Designing an antibody Fv against a DUF1330 protein

The target was a DUF1330 domain-containing protein from a Chloroflexota bacterium.

Target sequence: MPGYVIVNYNVNDLEAYQKYPPAVGPTIAQYGGKVLVADREVKHVEGSPKQVIVIIEFESEEAAQQWYNSPEYTAVKGLRTSATEGWLAIAKGFVMPKG

Starting Fv, with VH and VL each numbered sequentially: VH: QVQLQESGPGLVAPSQSLSITCTVSGFSLTRYIVNWVRQPPGKGLEWLGMIRPSGSAVYNSALKSRLSISKDNSKSQVFLKMNSLHTDDTARYYCARSLLYALDYWGQGTTVTVSS VL: DIVLTQSPASLSASVGETVTITCRASGNIYNVLAWYQQKQGKSPQLLVYYASKLADGVPSRFSGSGSGTQYSLKINSLQPDDFGSYYCQHVDETATFGGGTKLEIK

Structure prediction before any mutation:
Amino acid sequence: MPGYVIVNYNVNDLEAYQKYPPAVGPTIAQYGGKVLVADREVKHVEGSPKQVIVIIEFESEEAAQQWYNSPEYTAVKGLRTSATEGWLAIAKGFVMPKG
Amino acid sequence: QVQLQESGPGLVAPSQSLSITCTVSGFSLTRYIVNWVRQPPGKGLEWLGMIRPSGSAVYNSALKSRLSISKDNSKSQVFLKMNSLHTDDTARYYCARSLLYALDYWGQGTTVTVSS
Amino acid sequence: DIVLTQSPASLSASVGETVTITCRASGNIYNVLAWYQQKQGKSPQLLVYYASKLADGVPSRFSGSGSGTQYSLKINSLQPDDFGSYYCQHVDETATFGGGTKLEIK
């Protein structure tokens, strides 16, 4: 069952933030993540979504957790957290029950 | 202390399969990537593949059809299997841990000779 | 796949000299490059990661540099213990090594 990293944030310091996308990409690839969504101008439909949404698929929730806690991601996480306001969550995939 | 140690068969006949075990200590296979690398006598280093904490593996594209990497987290062991051996597969085989895109700890290696 | 080309393939130098070994990538590798030293009969040892960061315990006379497709390892004031083989390495989805550089005593 897949696991998903879901990230939603506003960029507060664009100059500092610009270092994060090229730094995080290799960490995702190394741990088997697949970026499904990377939208920097999210369409506001309901509520108060933040500017950027990223969704990353991993083979399991545990694999997503392993990436998040990895040495490689930990080394670059601060580039996002110091330059943005928002949240990151890990969610379980959904499989439609068979009839 | 981080340690890795390879154990293999030594001598194997052509066309048969190679199995090598890497036993690790001082770190968890649920947190670190482990790689397999070989070195033929007098030649350079060749990356064979790696296994992620998740258990998924990635292989050298030239060798992918003959390679299988797996692990047992509870035994702290990583396994390399290579099928359809040739004499050109004679080499010293290493396992090594990844940290920050580099191989920071290596085993001593085990020599495998493929000969009739 | 990224291909790494090391040069020179072999190099002779004397103790006290400064040498530079190069590694050229077939495409931009964004500083994801490591350097290893391998002494005769021993396992490789990490010297440099992320192009320029020294691994723990590595003497400061070793330095790595470069960007894009061009990278170098510099060894100032060669010591007797520095003779051996040197390899560069890159990783993305897969990993690859350069062909190696053998550093011999003159």

All structures and outcomes here came from a prediction model, not from measurement, and may not reflect real binding.

We began with VH p.Arg31Asn/p.Leu100Ser. Arg31, in CDR-H1, grazed target Tyr31, Asn69 and Pro71, while Leu100, in CDR-H3, packed against target Glu72 and hydrogen-bonded to it through its backbone. The predicted effect was a severe impairment, and the starting design remained the baseline. No reliable pose emerged. Losing leucine's nonpolar bulk seemed the likelier cause, though the mutations were not separated.

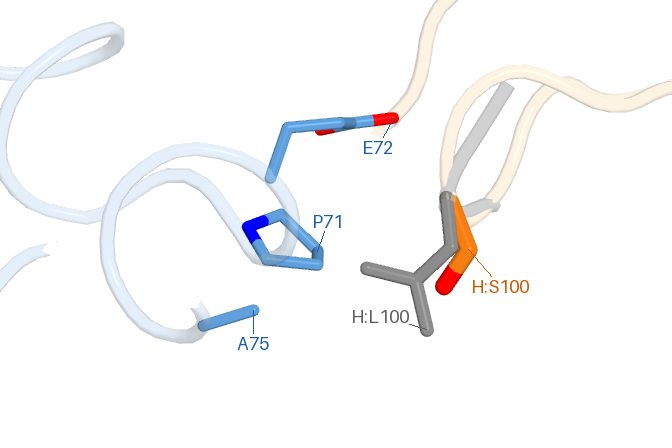
VH p.Leu100Ser beside target Pro71, Glu72 and Ala75, with the old side chain gray, the new one orange and target residues blue. In every panel, a dashed line is a polar contact in that particular model; the text follows the consensus of the predictions, so the two can differ.

Next came VH p.Pro53Ser/p.Ser56Asn, in CDR-H2. Pro53 rested on target Tyr31 and Gln66, and Ser56 brushed target Glu59. Per the model, this pair probably lowered affinity sharply. The Fv could not be placed with confidence, perhaps because serine offered neither proline's nonpolar ring nor its restraint on the loop.

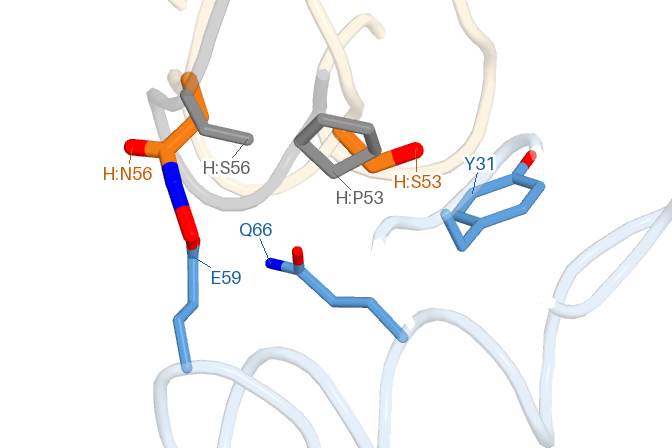
VH p.Pro53Ser/p.Ser56Asn with target Tyr31, Glu59 and Gln66.

VH p.Pro53Asn/p.Leu100Tyr replaced both the proline against target Tyr31 and Gln66 and the leucine against target Glu72. Predicted engagement waned drastically. Again there was no dependable pose. Polar asparagine may have suited the proline's site poorly, or tyrosine may have been too bulky.

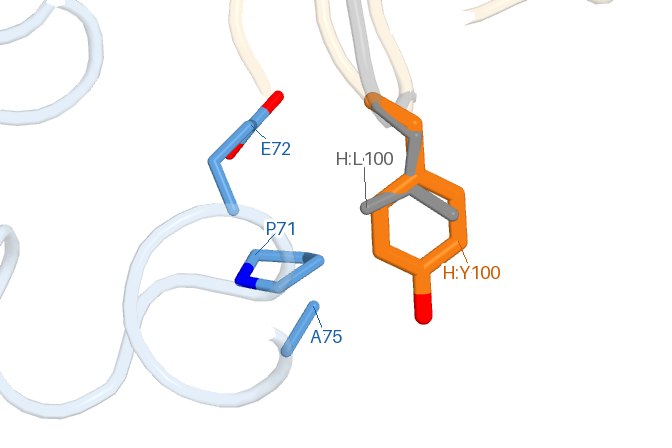
VH p.Leu100Tyr with target Pro71, Glu72 and Ala75.

In VH p.Ile33Val/p.Tyr101Asn, the original Ile33 lay against target Gln30 and Tyr31. Tyr101 covered target Pro26, Gln30 and Glu72 and hydrogen-bonded to the backbone of target Thr27. The model's verdict was a probable major impairment. The pose became uncertain, plausibly because both substitutions withdrew nonpolar surface from the target's helices.

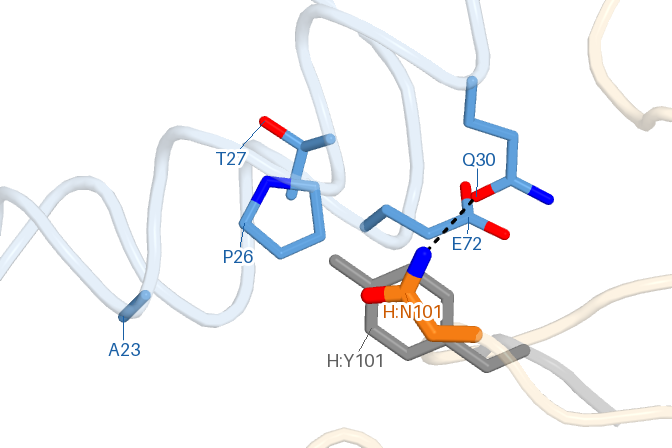
VH p.Tyr101Asn with target Ala23, Pro26, Thr27, Gln30 and Glu72.

We then turned to VH p.Arg52Asn/p.Gly55Asn. Arg52 hydrogen-bonded to the backbone of target Ala29 and Gln30 and lay along target Tyr31 and Gly32; Gly55 had no steady contact. According to the model, affinity probably fell steeply. No convincing complex formed. Asparagine was presumably too short to reach those backbone carbonyls, although replacing glycine could also have strained the loop.

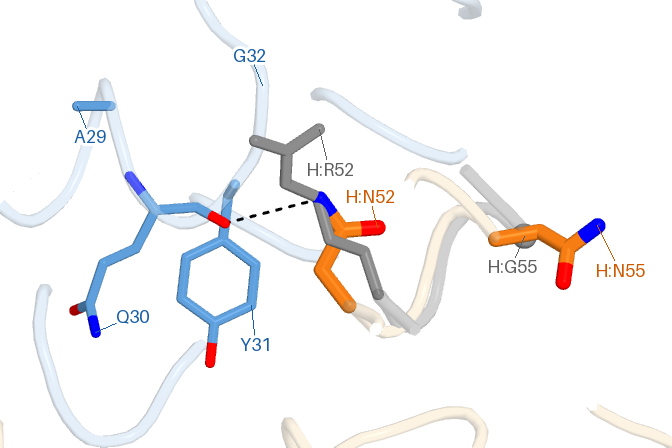
VH p.Arg52Asn/p.Gly55Asn with target Ala29, Gln30, Tyr31 and Gly32.

VH p.Ile33Val/p.Ser54Asp again trimmed the isoleucine on target Gln30 and Tyr31. Ser54 hydrogen-bonded to target Glu59, packed against it and Ala63, and made a backbone hydrogen bond to target Gln66. Modelled engagement weakened greatly. The placement was unreliable, and repulsion between aspartate and Glu59 was one likely contributor.

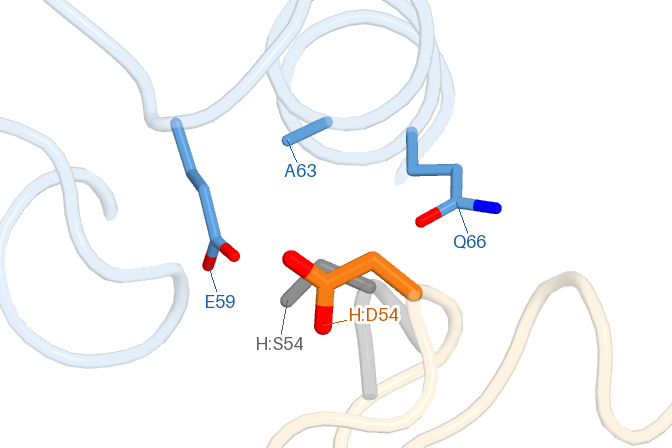
VH p.Ser54Asp with target Glu59, Ala63 and Gln66.

VH p.Arg31Glu/p.Ser98Gly altered two marginal contacts: Arg31 skimmed target Tyr31, Asn69 and Pro71, and Ser98 skimmed target Gln30. The prediction was a probable improvement, and this variant became the baseline. Neither new residue touched the target steadily, so the contacts did not explain the gain.

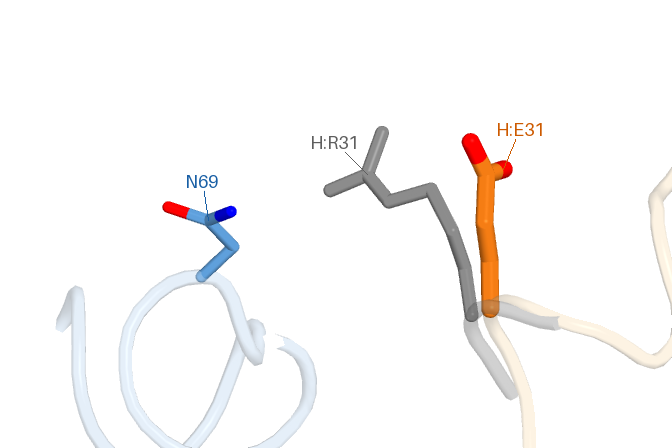
VH p.Arg31Glu with target Asn69.

On that baseline came VH p.Ser54Asp/p.Tyr101Leu. Ser54 had bonded to target Glu59 and Gln66, and Tyr101 had spanned target Pro26, Gln30 and Glu72 while bonding to Thr27. Per the model, the pair probably reduced affinity heavily. Leu101 kept the packing without the hydrogen bond, but Asp54 only grazed target Glu59 and Ala63. VH Ser56 also lost a hydrogen bond to Glu59, and VH Leu100 its packing on target Glu72. New contacts, from the VH Thr30 backbone to target Gln66 and from VL Tyr30 to target Pro22, did not compensate. Charge repulsion may have pushed CDR-H2 away from Glu59.

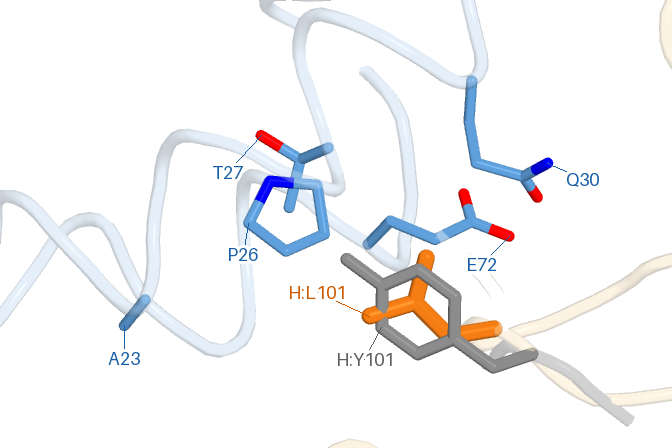
VH p.Tyr101Leu with target Ala23, Pro26, Thr27, Gln30 and Glu72.

VH p.Arg52Met/p.Leu100Phe exchanged the arginine bonded to the backbone of target Ala29 and Gln30, and the leucine that now packed on both target Pro71 and Glu72. Computed engagement dropped sharply. No pose was trustworthy. Methionine had length but no side-chain hydrogen-bond donor, and a rigid ring may have fitted poorly in leucine's place.

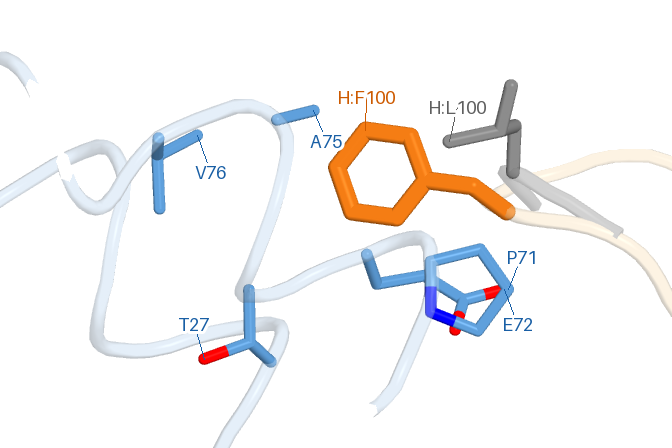
VH p.Leu100Phe, overlaid on the earlier design's pose, with target Thr27, Pro71, Glu72, Ala75 and Val76.

The next variant combined VH p.Thr30Leu/VL p.Glu93Ala. Thr30 brushed target Gln66, and Glu93 brushed target Ala29 and Gln30. The modelled result was a probable wash, so the baseline stayed. Leu30 still grazed Gln66, Ala93 grazed only Ala29, and VH Ser54 stopped packing on target Ala63. Both side chains were apparently too peripheral to matter much.

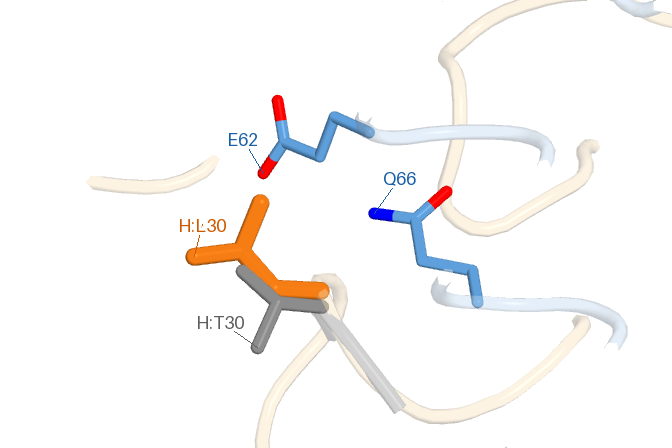
VH p.Thr30Leu with target Glu62 and Gln66.

VL p.Tyr50Gln/p.Asp92Tyr changed one residue in CDR-L2 and one in CDR-L3, neither in steady contact with the target. According to the model, it probably boosted affinity, and both mutations entered the baseline. Gln50 remained out of contact, whereas Tyr92 settled on target Pro26 and Ala29. An aromatic ring suited that nonpolar stretch of helix and offered a plausible explanation, though it was not tested alone.

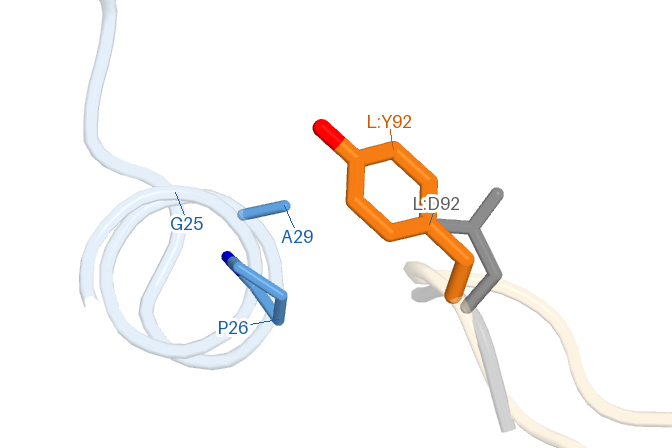
VL p.Asp92Tyr with target Gly25, Pro26 and Ala29.

We returned to CDR-H2 with VH p.Pro53Val/p.Ser54Asp. Pro53 still sat on target Tyr31 and Gln66, while Ser54 bonded to target Glu59 and Gln66 and packed on Ala63. Predicted engagement waned severely. The model found no firm pose. This was the third large loss involving Asp54, consistent with repulsion from Glu59, though valine may have shared the blame.

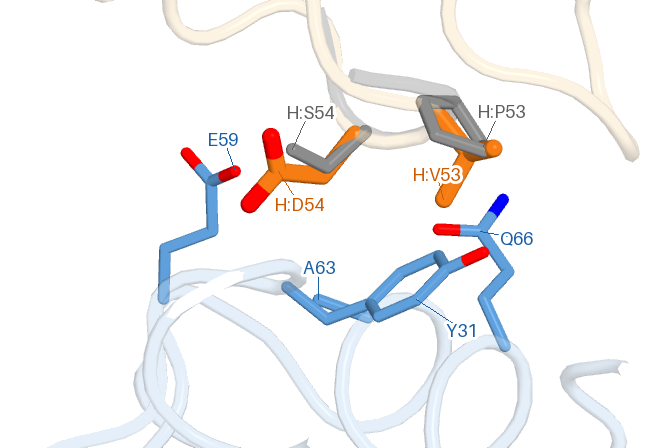
VH p.Pro53Val/p.Ser54Asp, overlaid on the earlier design's pose, with target Tyr31, Glu59, Ala63 and Gln66.

VH p.Arg52Gln/VL p.Tyr92Val replaced the arginine lying along target Ala29 to Gly32 and the tyrosine on target Pro26 and Ala29. The expected effect was a large impairment. The complex could not be modelled confidently. Glutamine could donate hydrogen bonds but lacked arginine's reach and charge, and valine probably covered less of the helix.

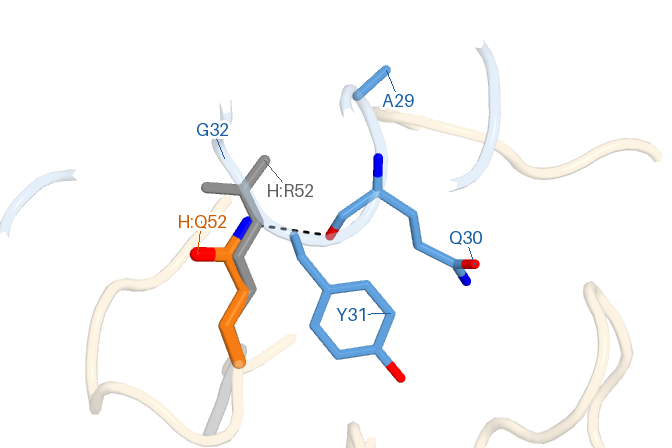
VH p.Arg52Gln with target Ala29, Gln30, Tyr31 and Gly32.

Then came VH p.Tyr101Leu alone, removing the ring that packed on target Pro26, Gln30 and Glu72 and the bond to the backbone of target Thr27. Per the model, it probably raised affinity, and it became the baseline. Leu101 retained Pro26 and Glu72. VH Met50 and VL Val91 now packed on target Gln30, and VL Tyr30 on target Pro22, although VH Leu100 lost its packing on Glu72. A smaller, still hydrophobic side chain may have let its neighbors close in. This also pointed to Asp54 as the trouble in the earlier pairing, although the baselines differed.

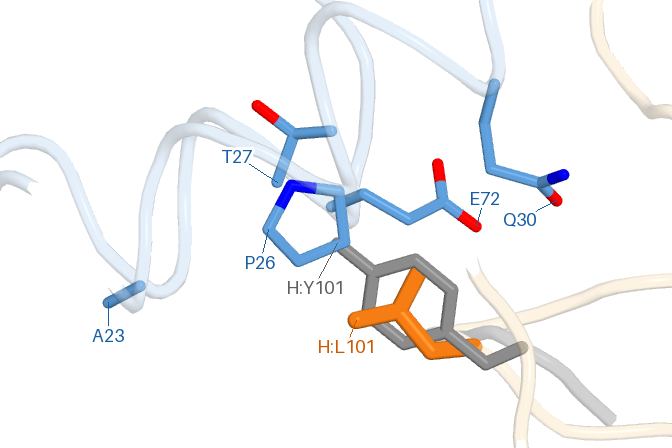
VH p.Tyr101Leu with target Ala23, Pro26, Thr27, Gln30 and Glu72.

VH p.Pro53Phe/p.Leu99Met replaced the proline on target Tyr31 and Gln66 and a leucine on target Pro71. Modelled engagement weakened, and the baseline stood. Both new residues kept those partners, and Phe53 added target Ala63. However, the backbone hydrogen bond to target Gln66 passed from VH Ser54 to VH Thr30, suggesting that the larger ring shifted CDR-H2. Methionine's share remained unknown.

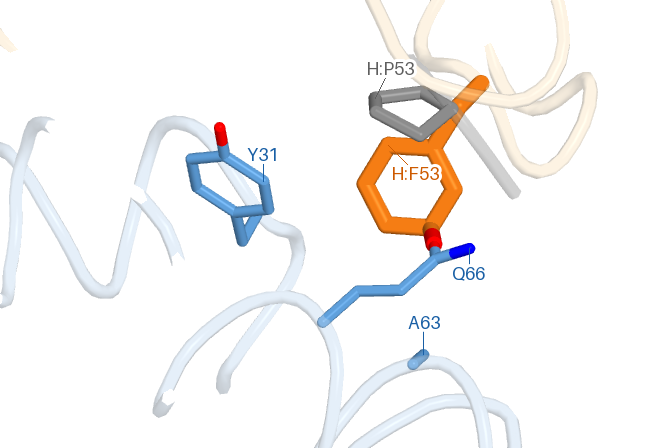
VH p.Pro53Phe with target Tyr31, Ala63 and Gln66.

The best design therefore carried VH p.Arg31Glu/p.Ser98Gly/p.Tyr101Leu and VL p.Tyr50Gln/p.Asp92Tyr. Its interface was modelled confidently, and it was predicted to bind far better than the start.

Final Fv: VH: QVQLQESGPGLVAPSQSLSITCTVSGFSLTEYIVNWVRQPPGKGLEWLGMIRPSGSAVYNSALKSRLSISKDNSKSQVFLKMNSLHTDDTARYYCARGLLLALDYWGQGTTVTVSS VL: DIVLTQSPASLSASVGETVTITCRASGNIYNVLAWYQQKQGKSPQLLVYQASKLADGVPSRFSGSGSGTQYSLKINSLQPDDFGSYYCQHVYETATFGGGTKLEIK

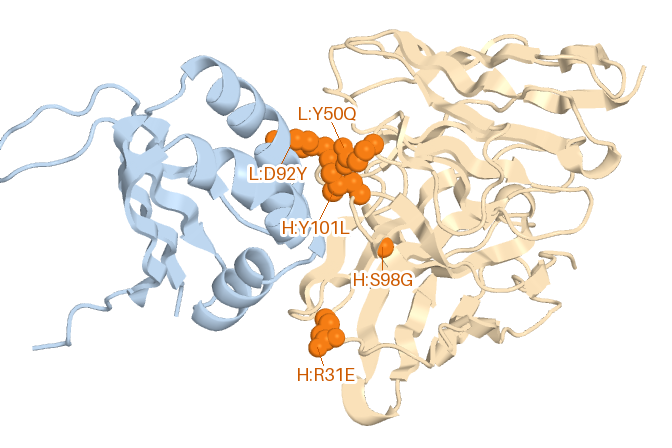
The whole final complex, with the target pale blue, the Fv pale orange and side chains that differ from the start as orange spheres.

So what did this target want? The predictions favored keeping CDR-H2 intact: a long hydrogen-bond donor, VH Arg52, for the backbone of target Ala29 and Gln30; a compact VH Pro53 on target Tyr31 and Gln66; and small hydroxyls, VH Ser54 and Ser56, for target Glu59.

Against the helices, they favored aliphatic side chains: VH Ile33 on target Gln30 and Tyr31, VH Leu99 and Leu100 on target Pro71, and VH Leu101 on target Pro26 and Glu72. An aromatic VL Tyr92 covered target Gly25, Pro26 and Ala29, with its backbone and that of VL Glu93 bonding to target Gln30.

The changes to avoid, judged only from paired mutations, were an acid at VH 54, replacement of VH Arg52 or Pro53, a shorter residue at VH 33, a small polar one at VH 100 or 101, and a ring at VH 100.